Designing an antibody against a TfoX C-terminal domain

The binder covers a surface of helices and loops where lysines and arginines lie beside a patch of hydrophobic side chains. That surface belongs to a TfoX C-terminal domain-containing protein from Planctomycetota, and the binder is an antibody Fv. Every structure and outcome here is a computer prediction, not a laboratory measurement.

Target: MLTWACVGESSMSSKIRMLRNIGPLSSRWLRDAGLIFVDQLRSLGPVAVYQLLQSKGYPVSRNLLWALAAGLQDRDWRELTLDEKSQLEKQLLE

Starting binder: VH: EVQLVESGGGVVQPGGSLRLSCVASGFTVRNYIMNWVRQAPGKGLEWVAFVTPDFGFKYYAESVRGRFTISRDDSKNTVFLQMDSLRPEDTAIYYCAKNADPDPRLGLGFVFEHWGQGTLVTVSS VL: QSALTQPASVSGSPGQSITISCTGTTSDIVDYDYVSWYQQHPGKAPKAIIFDVSKRPSGISNRFSGSKFGNTASLTISGLQAEDEADYYCAADASNTPMLFGGGTKVTVL

A model of the two together, with the target as the first chain:
């Protein structure tokens, strides 16, 4: 059973709109879906966030998944290896 | 028709507690960001707390962190604000507010579309 | 946390246009289009009249328009009417809060 309960959130957490790789459009989709702070993304993980936006009808692409995953690590999304991308794709199927 | 009805306000002494309720109709609270916003007498608006849709992440203004708790009961379509360790500066009308529906073309997600009538909390000796 | 800066009051005569300023930091106003405006009549809850700097919710008169330049967002009310007499608040998605309000501007119709 996944534990999705958040430990108390803080206004000191960085906002997702300031996260590396996240542009204005993705930032707005995330914000409108209630995903504002990086702690939420860290708690849910990039795959769950991608799937949440997809299920809400946002026209997301795999580039968003790469952007979220790399952004949490303060990396450019183009630096993700094929192995890293493969692991993220595997989580989508589970 | 969308409606938000706050209740639970009253007069309390410093250090006391109150629990505010916001009963919603015309929409499902779980699907929206739900907020508490307060207004001290003769003063401006201050965001207090919100709970996010779905997973229910909770966030608070620094002025109330550790003293106030927002919660949501989906079966009752109701949002609560538990206020503990109340101080005179918490005296205000407390509004419940619903964020607008998201629209990818319009970008409406974070504007307070519907507000309740407010409930007055007075903290004094 | 600091509020967005608004003038305390603005007045105008019926039929005139007035403008209310809302000044914040670069991250509050310049970097993003997350400015909204709320109208509040005495004894009533606030009502959204502008979002995303310049867009109007359904049912809001086109006499209300919004814009920004630099660190300042502006609300313009054209064709001023008696019912426009109210308090007006700007708000922004600020770095330390999801909704930072201005101090409010009382509009008086002379």
């Amino acid at each position: 059973m996944l534990t999705w309960a958040c430990v108390g959130e803080s206004s000191m957490s960085s906002k997702i709109r300031m996260l590396r790789n996240i542009g204005p459009l993705s930032s707005r989709w995330l914000r409108d879906a209630g995903l504002i702070f990086v702690d939420q993304l860290r708690s849910l993980g990039p795959v769950a966030v991608y799937q949440l936006l997809q299920s809400k009808g946002y026209p997301v692409s795999r580039n968003l998944l790469w952007a979220l995953a790399a952004g949490l690590q303060d990396r450019d999304w183009r630096e993700l290896t094929l192995d890293e991308k493969s692991q993220l794709e595997k989580q989508l199927l589970e | 028709e969308v409606q938000l009805v706050e209740s639970g306000g009253g007069v309390v002494q410093p250090g006391g507690s109150l629990r505010l309720s916001c009963v919603a109709s015309g929409f499902t609270v779980r699907n929206y960001i739900m907020n508490w916003v307060r207004q001290a007498p003769g003063k401006g608006l201050e965001w207090v707390a919100f709970v996010t849709p779905d997973f229910g992440f909770k966030y608070y203004a620094e002025s109330v962190r550790g003293r106030f708790t927002i919660s949501r009961d989906d079966s009752k379509n109701t949002v609560f604000l538990q206020m503990d360790s109340l101080r005179p500066e918490d005296t205000a009308i407390y509004y419940c507010a619903k964020n607008a529906d998201p629209d990818p073309r319009l970008g409406l997600g974070f504007v307070f579309e519907h507000w309740g009538q407010g409930t007055l909390v007075t903290v004094s000796s | 946390q600091s509020a967005l800066t608004q003038p305390a009051s603005v007045s105008g005569s019926p039929g005139q246009s007035i403008t209310i300023s809302c000044t914040g930091t670069t991250s509050d106003i310049v970097d993003y289009d997350y400015v909204s405006w709320y109208q509040q009549h005495p004894g009533k809850a606030p009502k959204a009249i502008i979002f995303d700097v310049s867009k109007r919710p359904s049912g809001i008169s086109n006499r209300f328009s919004g814009s920004k330049f630099g660190n300042t967002a502006s609300l313009t009310i054209s064709g001023l009417q008696a019912e426009d007499e109210a308090d007006y608040y700007c708000a922004a998605d600020a770095s330390n809060t999801p909704m930072l309000f201005g101090g409010g501007t009382k509009v008086t119709v002379l």

Numbering runs sequentially along each chain and follows no antibody scheme. Binder residues are marked VH or VL, and all others belong to the target. Each mutant is compared with the baseline, the best design so far.

1. Q: VH Ile33 and VH Thr52 rest on Gly34, VH Tyr59 lies against Phe37 and Gln40, and VL Pro98 grazes Lys15. Does changing VH isoleucine 33 to methionine, VH threonine 52 to valine, VH tyrosine 59 to phenylalanine and VL proline 98 to asparagine weaken predicted binding?

A: Yes, it does. The replacements keep the same partners, but VH Arg65 leaves Ser11 and VL Thr97 loses its backbone hydrogen bond to Lys15. Removing the proline may loosen that VL loop, though no change is tested alone.

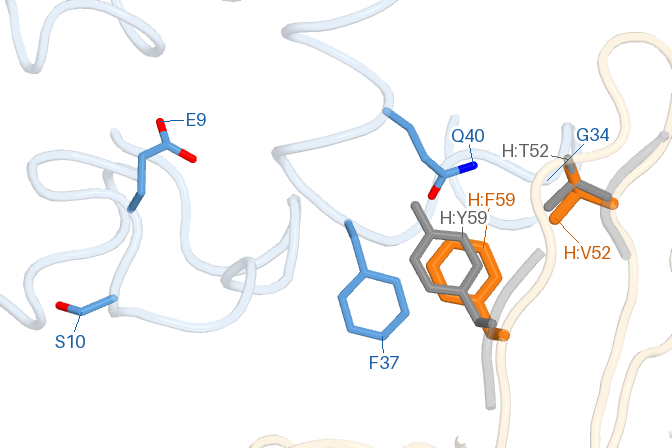
VH tyrosine 59 to phenylalanine and VH threonine 52 to valine near Gly34, Phe37 and Gln40, with old side chains gray, new ones orange and target residues blue. In every panel, a dashed line is a polar contact in that particular model; the text goes by what most predictions agree on, which may be fewer bonds.

2. Q: VL Asp33 brushes Arg28, while VL Asp93 forms salt bridges with Lys15 and Arg17. Is a colleague right to expect poorer binding from VL aspartate 33 to serine and VL aspartate 93 to leucine?

A: Yes, predicted binding is far poorer, and no reliable pose emerges. Both changes remove negative charge facing basic residues. The lost salt bridges are the likelier cause.

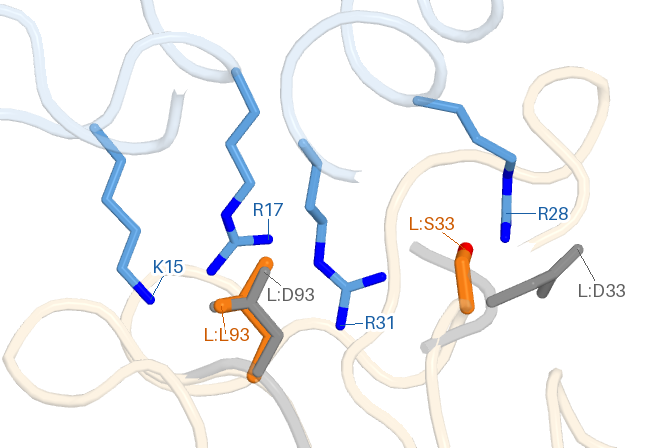
VL aspartate 93 to leucine and VL aspartate 33 to serine near Lys15, Arg17 and Arg28, with the mutant overlaid on the baseline's pose.

3. Q: VL Tyr32 lies against Arg17 and hydrogen-bonds to its backbone, and VL Tyr34 contacts Arg28 and Arg31. Could you say whether the binder attaches better after VL tyrosine 32 to arginine and VL tyrosine 34 to tryptophan?

A: No, it is predicted to attach less well. The tryptophan adds contact with Arg17 and Ser27, but the arginine loses the hydrogen bond and hardly reaches Arg17. Positive charge probably suits this basic patch poorly.

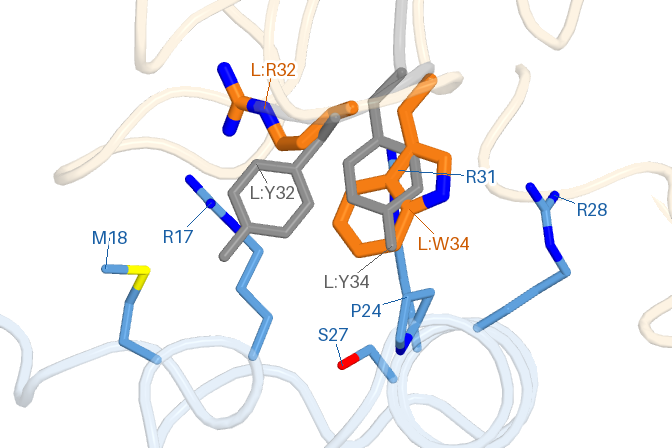
VL tyrosine 34 to tryptophan and VL tyrosine 32 to arginine beside Arg17, Ser27, Arg28 and Arg31.

4. Q: VH Tyr59 covers Phe37 and Gln40, and VH Leu108 just reaches Asp32. Do VH tyrosine 59 to glutamate and VH leucine 108 to phenylalanine hurt or help?

A: They hurt predicted binding greatly, leaving no dependable pose. Glutamate is probably a poor substitute for a ring against Phe37, though the bulkier phenylalanine may also contribute.

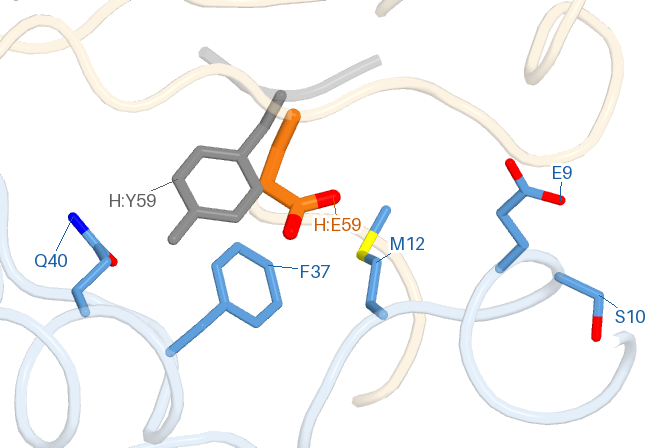
VH tyrosine 59 to glutamate near Phe37 and Gln40.

5. Q: VH Phe57 nestles against Gln40, Ser43 and Leu44, and VH Pro102 against Asp32. Does changing VH phenylalanine 57 to tryptophan and VH proline 102 to glutamate weaken binding?

A: Yes, severely in the prediction, which cannot place the binder with confidence. Tryptophan may be too large, and glutamate may repel Asp32 while relaxing CDR-H3.

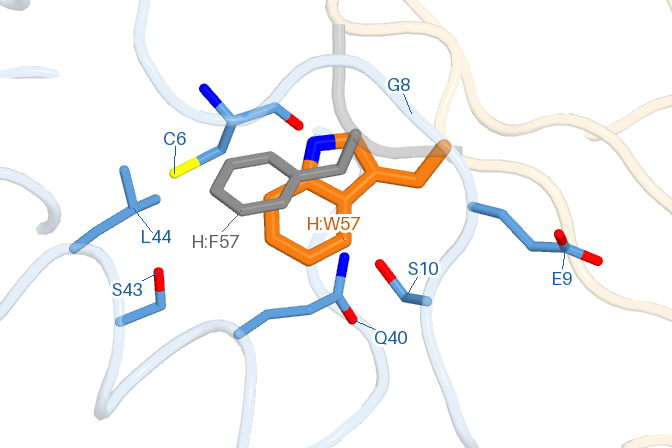
VH phenylalanine 57 to tryptophan beside Gln40, Ser43 and Leu44.

6. Q: VH Phe57 sits on Leu44 and its neighbors, VH Phe110 on Arg31 and Ile36, VL Tyr32 on Arg17, and VL Tyr34 on Arg28 and Arg31. Is my colleague right to expect poorer binding from VH phenylalanine 57 to asparagine, VH phenylalanine 110 to tyrosine, VL tyrosine 32 to glutamine and VL tyrosine 34 to asparagine?

A: Yes, computed binding falls sharply, and the pose becomes uncertain. Trading several rings for small amides plausibly removes too much packing surface.

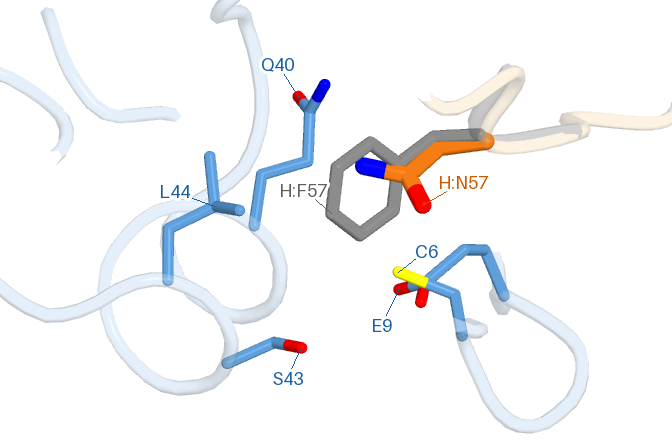
VH phenylalanine 57 to asparagine near Gln40, Ser43 and Leu44, with the mutant superimposed on the baseline's pose.

7. Q: VH Phe50 presses on Ile36, and VL Tyr32 on Arg17. Does the binder attach better after VH phenylalanine 50 to leucine and VL tyrosine 32 to glutamine?

A: No, predicted binding is about as before, so the baseline stays. Leucine only skims Ile36, and glutamine keeps contact with Arg17 without the hydrogen bond. Neither ring seems essential, and this glutamine alone is unlikely to explain the previous mutant.

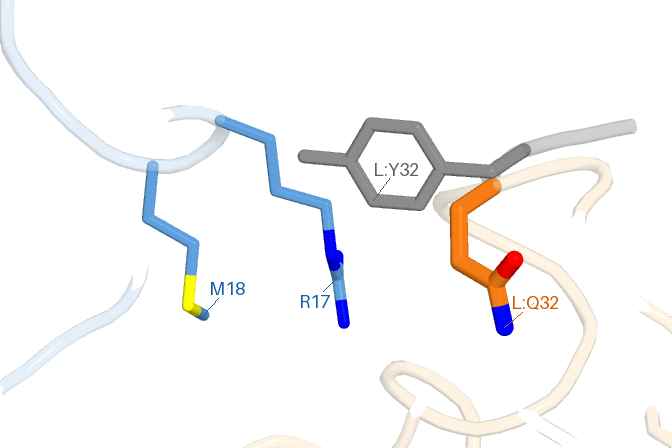
VL tyrosine 32 to glutamine next to Arg17 and Met18.

8. Q: VH Phe55 contacts Leu44, and VH Phe110 contacts Arg31 and Ile36. Arg28 makes a backbone hydrogen bond with VH Gly107 and a salt bridge with VL Asp52. Say whether VH phenylalanine 55 to methionine, VH glycine 107 to aspartate, VH phenylalanine 110 to alanine and VL aspartate 52 to glycine hurt or help.

A: They hurt predicted binding badly, and no trustworthy pose remains. Aromatic packing and a salt bridge go together, so either loss could be responsible.

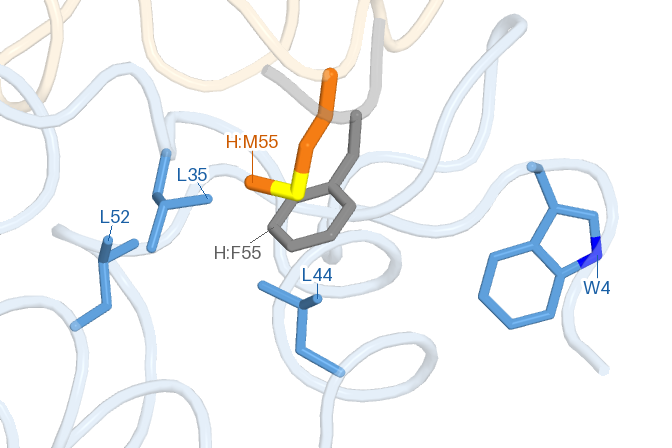
VH phenylalanine 55 to methionine near Leu35, Leu44 and Leu52.

9. Q: VH Gly107 hydrogen-bonds to Arg28 and VH Leu108 grazes Asp32, while VH Arg30 and VL Val30 have no steady partner. Does changing VH arginine 30 to serine, VH glycine 107 to proline, VH leucine 108 to threonine and VL valine 30 to leucine weaken binding?

A: No, it strengthens predicted binding, and this mutant becomes the baseline. The proline only brushes Leu25, Arg28 and Asp32, but VH Thr108 gains a backbone hydrogen bond to Asp32. VL Tyr34 and VL Ala94 now engage Arg17, and VL Pro98 meets Phe37. A stiffer CDR-H3 may help, though the credit cannot be divided.

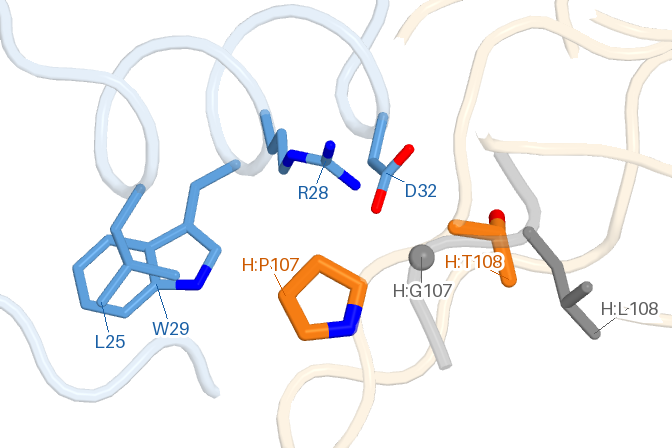
VH glycine 107 to proline and VH leucine 108 to threonine beside Leu25, Arg28, Trp29 and Asp32.

10. Q: VL Thr97 makes a backbone hydrogen bond to Lys15, and VL Pro98 lies on Met12 and Phe37. Is my colleague right that VL threonine 97 to tyrosine and VL proline 98 to leucine make a poorer binder?

A: Yes, according to the prediction. The tyrosine loses the hydrogen bond and merely skims Met12, the leucine finds no steady partner, and VL Ala94 releases Arg17. As in the first mutant, replacing the proline may disturb CDR-L3.

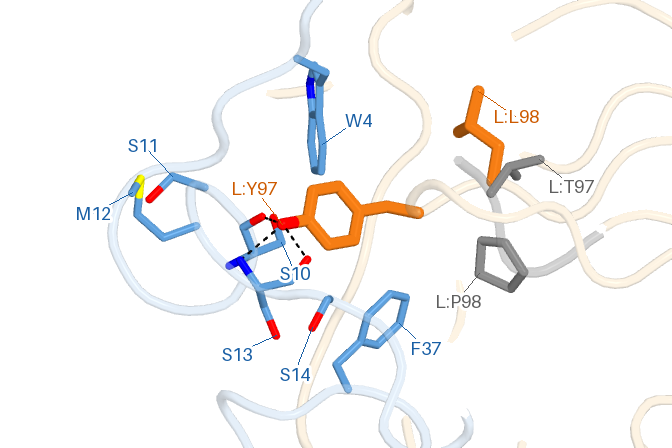
VL threonine 97 to tyrosine and VL proline 98 to leucine near Met12 and Phe37, with the baseline overlaid on the mutant's pose.

11. Q: VH Thr52 now lightly touches Gly34 and Gln40, and VH Asp54 forms a salt bridge with Lys56. Could you tell me whether VH threonine 52 to asparagine and VH aspartate 54 to valine improve attachment?

A: No, modelled attachment is weaker. Asparagine hydrogen-bonds to the Gly34 backbone and valine meets Leu35 and Leu52, but the salt bridge disappears and VH Pro53 leaves Gly34. The gains apparently do not repay the losses.

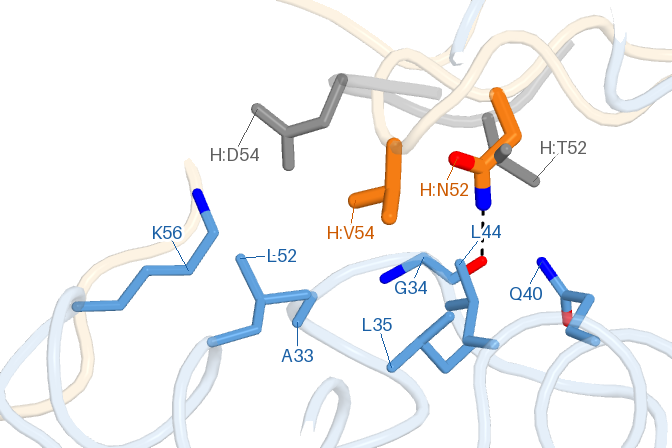
VH aspartate 54 to valine and VH threonine 52 to asparagine near Gly34, Leu35, Leu52 and Lys56.

12. Q: Neither VH Tyr32 nor VH Leu106 steadily touches the target. Do VH tyrosine 32 to serine and VH leucine 106 to glutamate hurt or help?

A: They help predicted binding and enter the baseline. Neither new residue makes steady contact, although VL Asp93 now touches Arg31. The contacts do not really explain the gain; added negative charge may suit this basic surface.

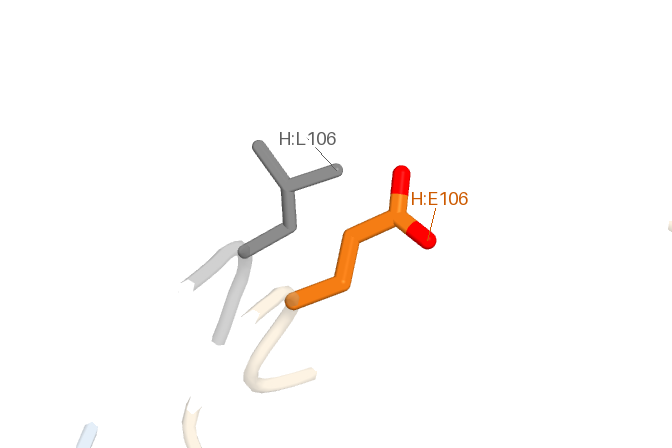
VH leucine 106 to glutamate, with no target residue close enough to draw.

13. Q: VH Phe55 rests on Leu44 and Leu52, and VH Gly109 makes a backbone hydrogen bond to Arg31. Does changing VH phenylalanine 55 to glutamine and VH glycine 109 to arginine weaken binding?

A: Yes, by a wide margin in the prediction. Glutamine keeps only Leu44, and arginine loses the hydrogen bond while bringing like charge near Arg31. Both changes plausibly do harm.

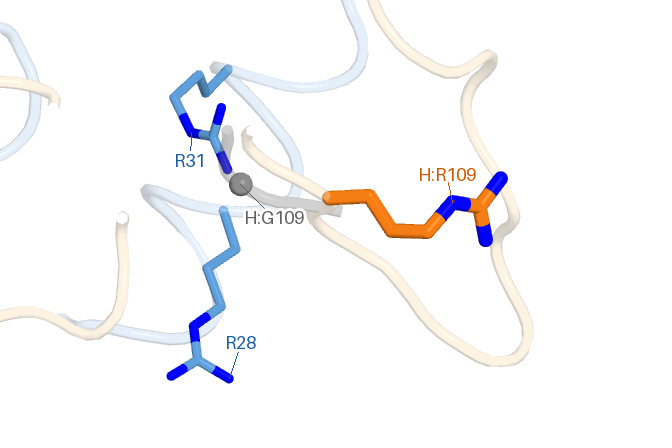
VH glycine 109 to arginine near Arg28 and Arg31.

14. Q: VH Thr52 brushes Gly34 and Gln40, and the VH Gly109 backbone holds Arg31. Is my colleague right to expect poorer binding from VH threonine 52 to tyrosine and VH glycine 109 to aspartate?

A: Yes, predicted binding is much poorer. Tyrosine hydrogen-bonds to the Ala33 backbone and covers Gly34 and Leu35, but VH Pro53 loses Gly34. Aspartate swaps the backbone bond for a salt bridge with Arg31. Since mutants with either charge here fare badly, glycine's backbone geometry may matter more than charge.

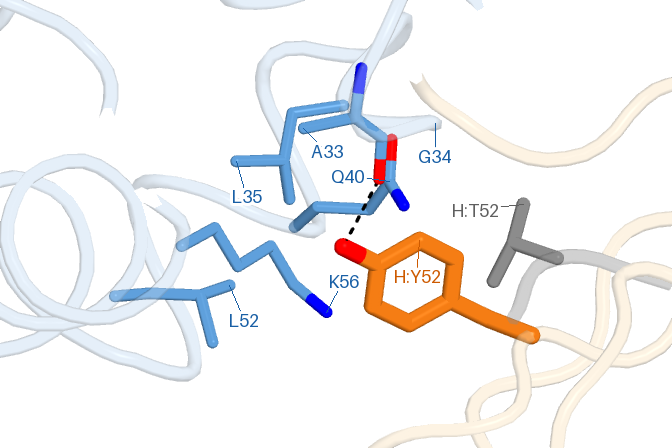
VH threonine 52 to tyrosine beside Ala33, Gly34 and Leu35.

15. Q: VH Ala100 has no steady partner, and VL Ser95 grazes Lys15 and Arg17. Does the binder attach better after VH alanine 100 to proline and VL serine 95 to threonine?

A: Yes, it is predicted to attach better, and both changes are kept. The proline has no steady contact, and the threonine brushes Ser13, Lys15 and Phe37. VL Leu30 gains Met18, but some contacts with Arg17 and Arg28 vanish and VL Lys55 approaches the like-charged Arg28. These mixed shifts leave the gain unexplained, though proline may steady CDR-H3.

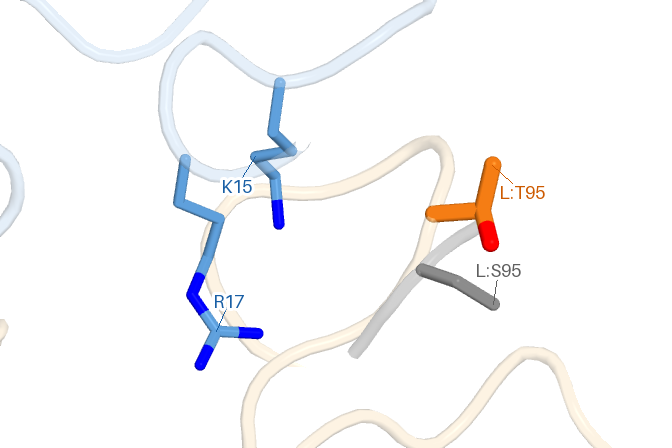
VL serine 95 to threonine near Lys15 and Arg17.

The best design combines the changes from mutants 9, 12 and 15. It has a confidently modelled interface and is predicted to bind far better than the start.

Final binder: VH: EVQLVESGGGVVQPGGSLRLSCVASGFTVSNSIMNWVRQAPGKGLEWVAFVTPDFGFKYYAESVRGRFTISRDDSKNTVFLQMDSLRPEDTAIYYCAKNPDPDPREPTGFVFEHWGQGTLVTVSS VL: QSALTQPASVSGSPGQSITISCTGTTSDILDYDYVSWYQQHPGKAPKAIIFDVSKRPSGISNRFSGSKFGNTASLTISGLQAEDEADYYCAADATNTPMLFGGGTKVTVL

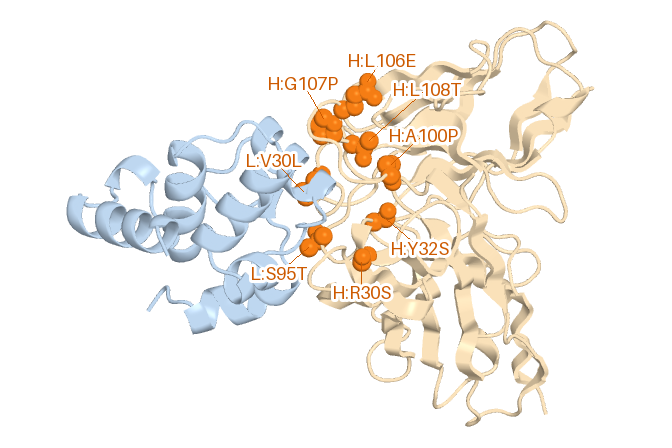
The final complex, with the target pale blue, the binder pale orange and side chains that differ from the start as orange spheres.

What does this target want? Because changes always come in groups, each preference is an inference. The predictions favor acids facing its basic residues: VL Asp93 at Lys15, Arg17 and Arg31, VL Asp52 at Arg28, and VH Asp54 at Lys56. They favor aromatic rings at VH Phe55 and VH Phe57 against Leu44, VH Tyr59 against Phe37, VH Phe110 against Ile36, and VL Tyr34 among the arginines. VH Phe50 and VL Tyr32 appear more forgiving.

They also favor loops that present their backbone to the target: VH Pro107, VH Thr108 and VH Gly109 toward Arg28, Asp32 and Arg31 respectively, and VL Ala94 and VL Thr97 toward Lys15, with VL Pro98 retained. They disfavor removing those acids, adding arginine beside the basic patch, replacing VH Gly109, or enlarging VH Thr52, even when the replacement makes new contacts.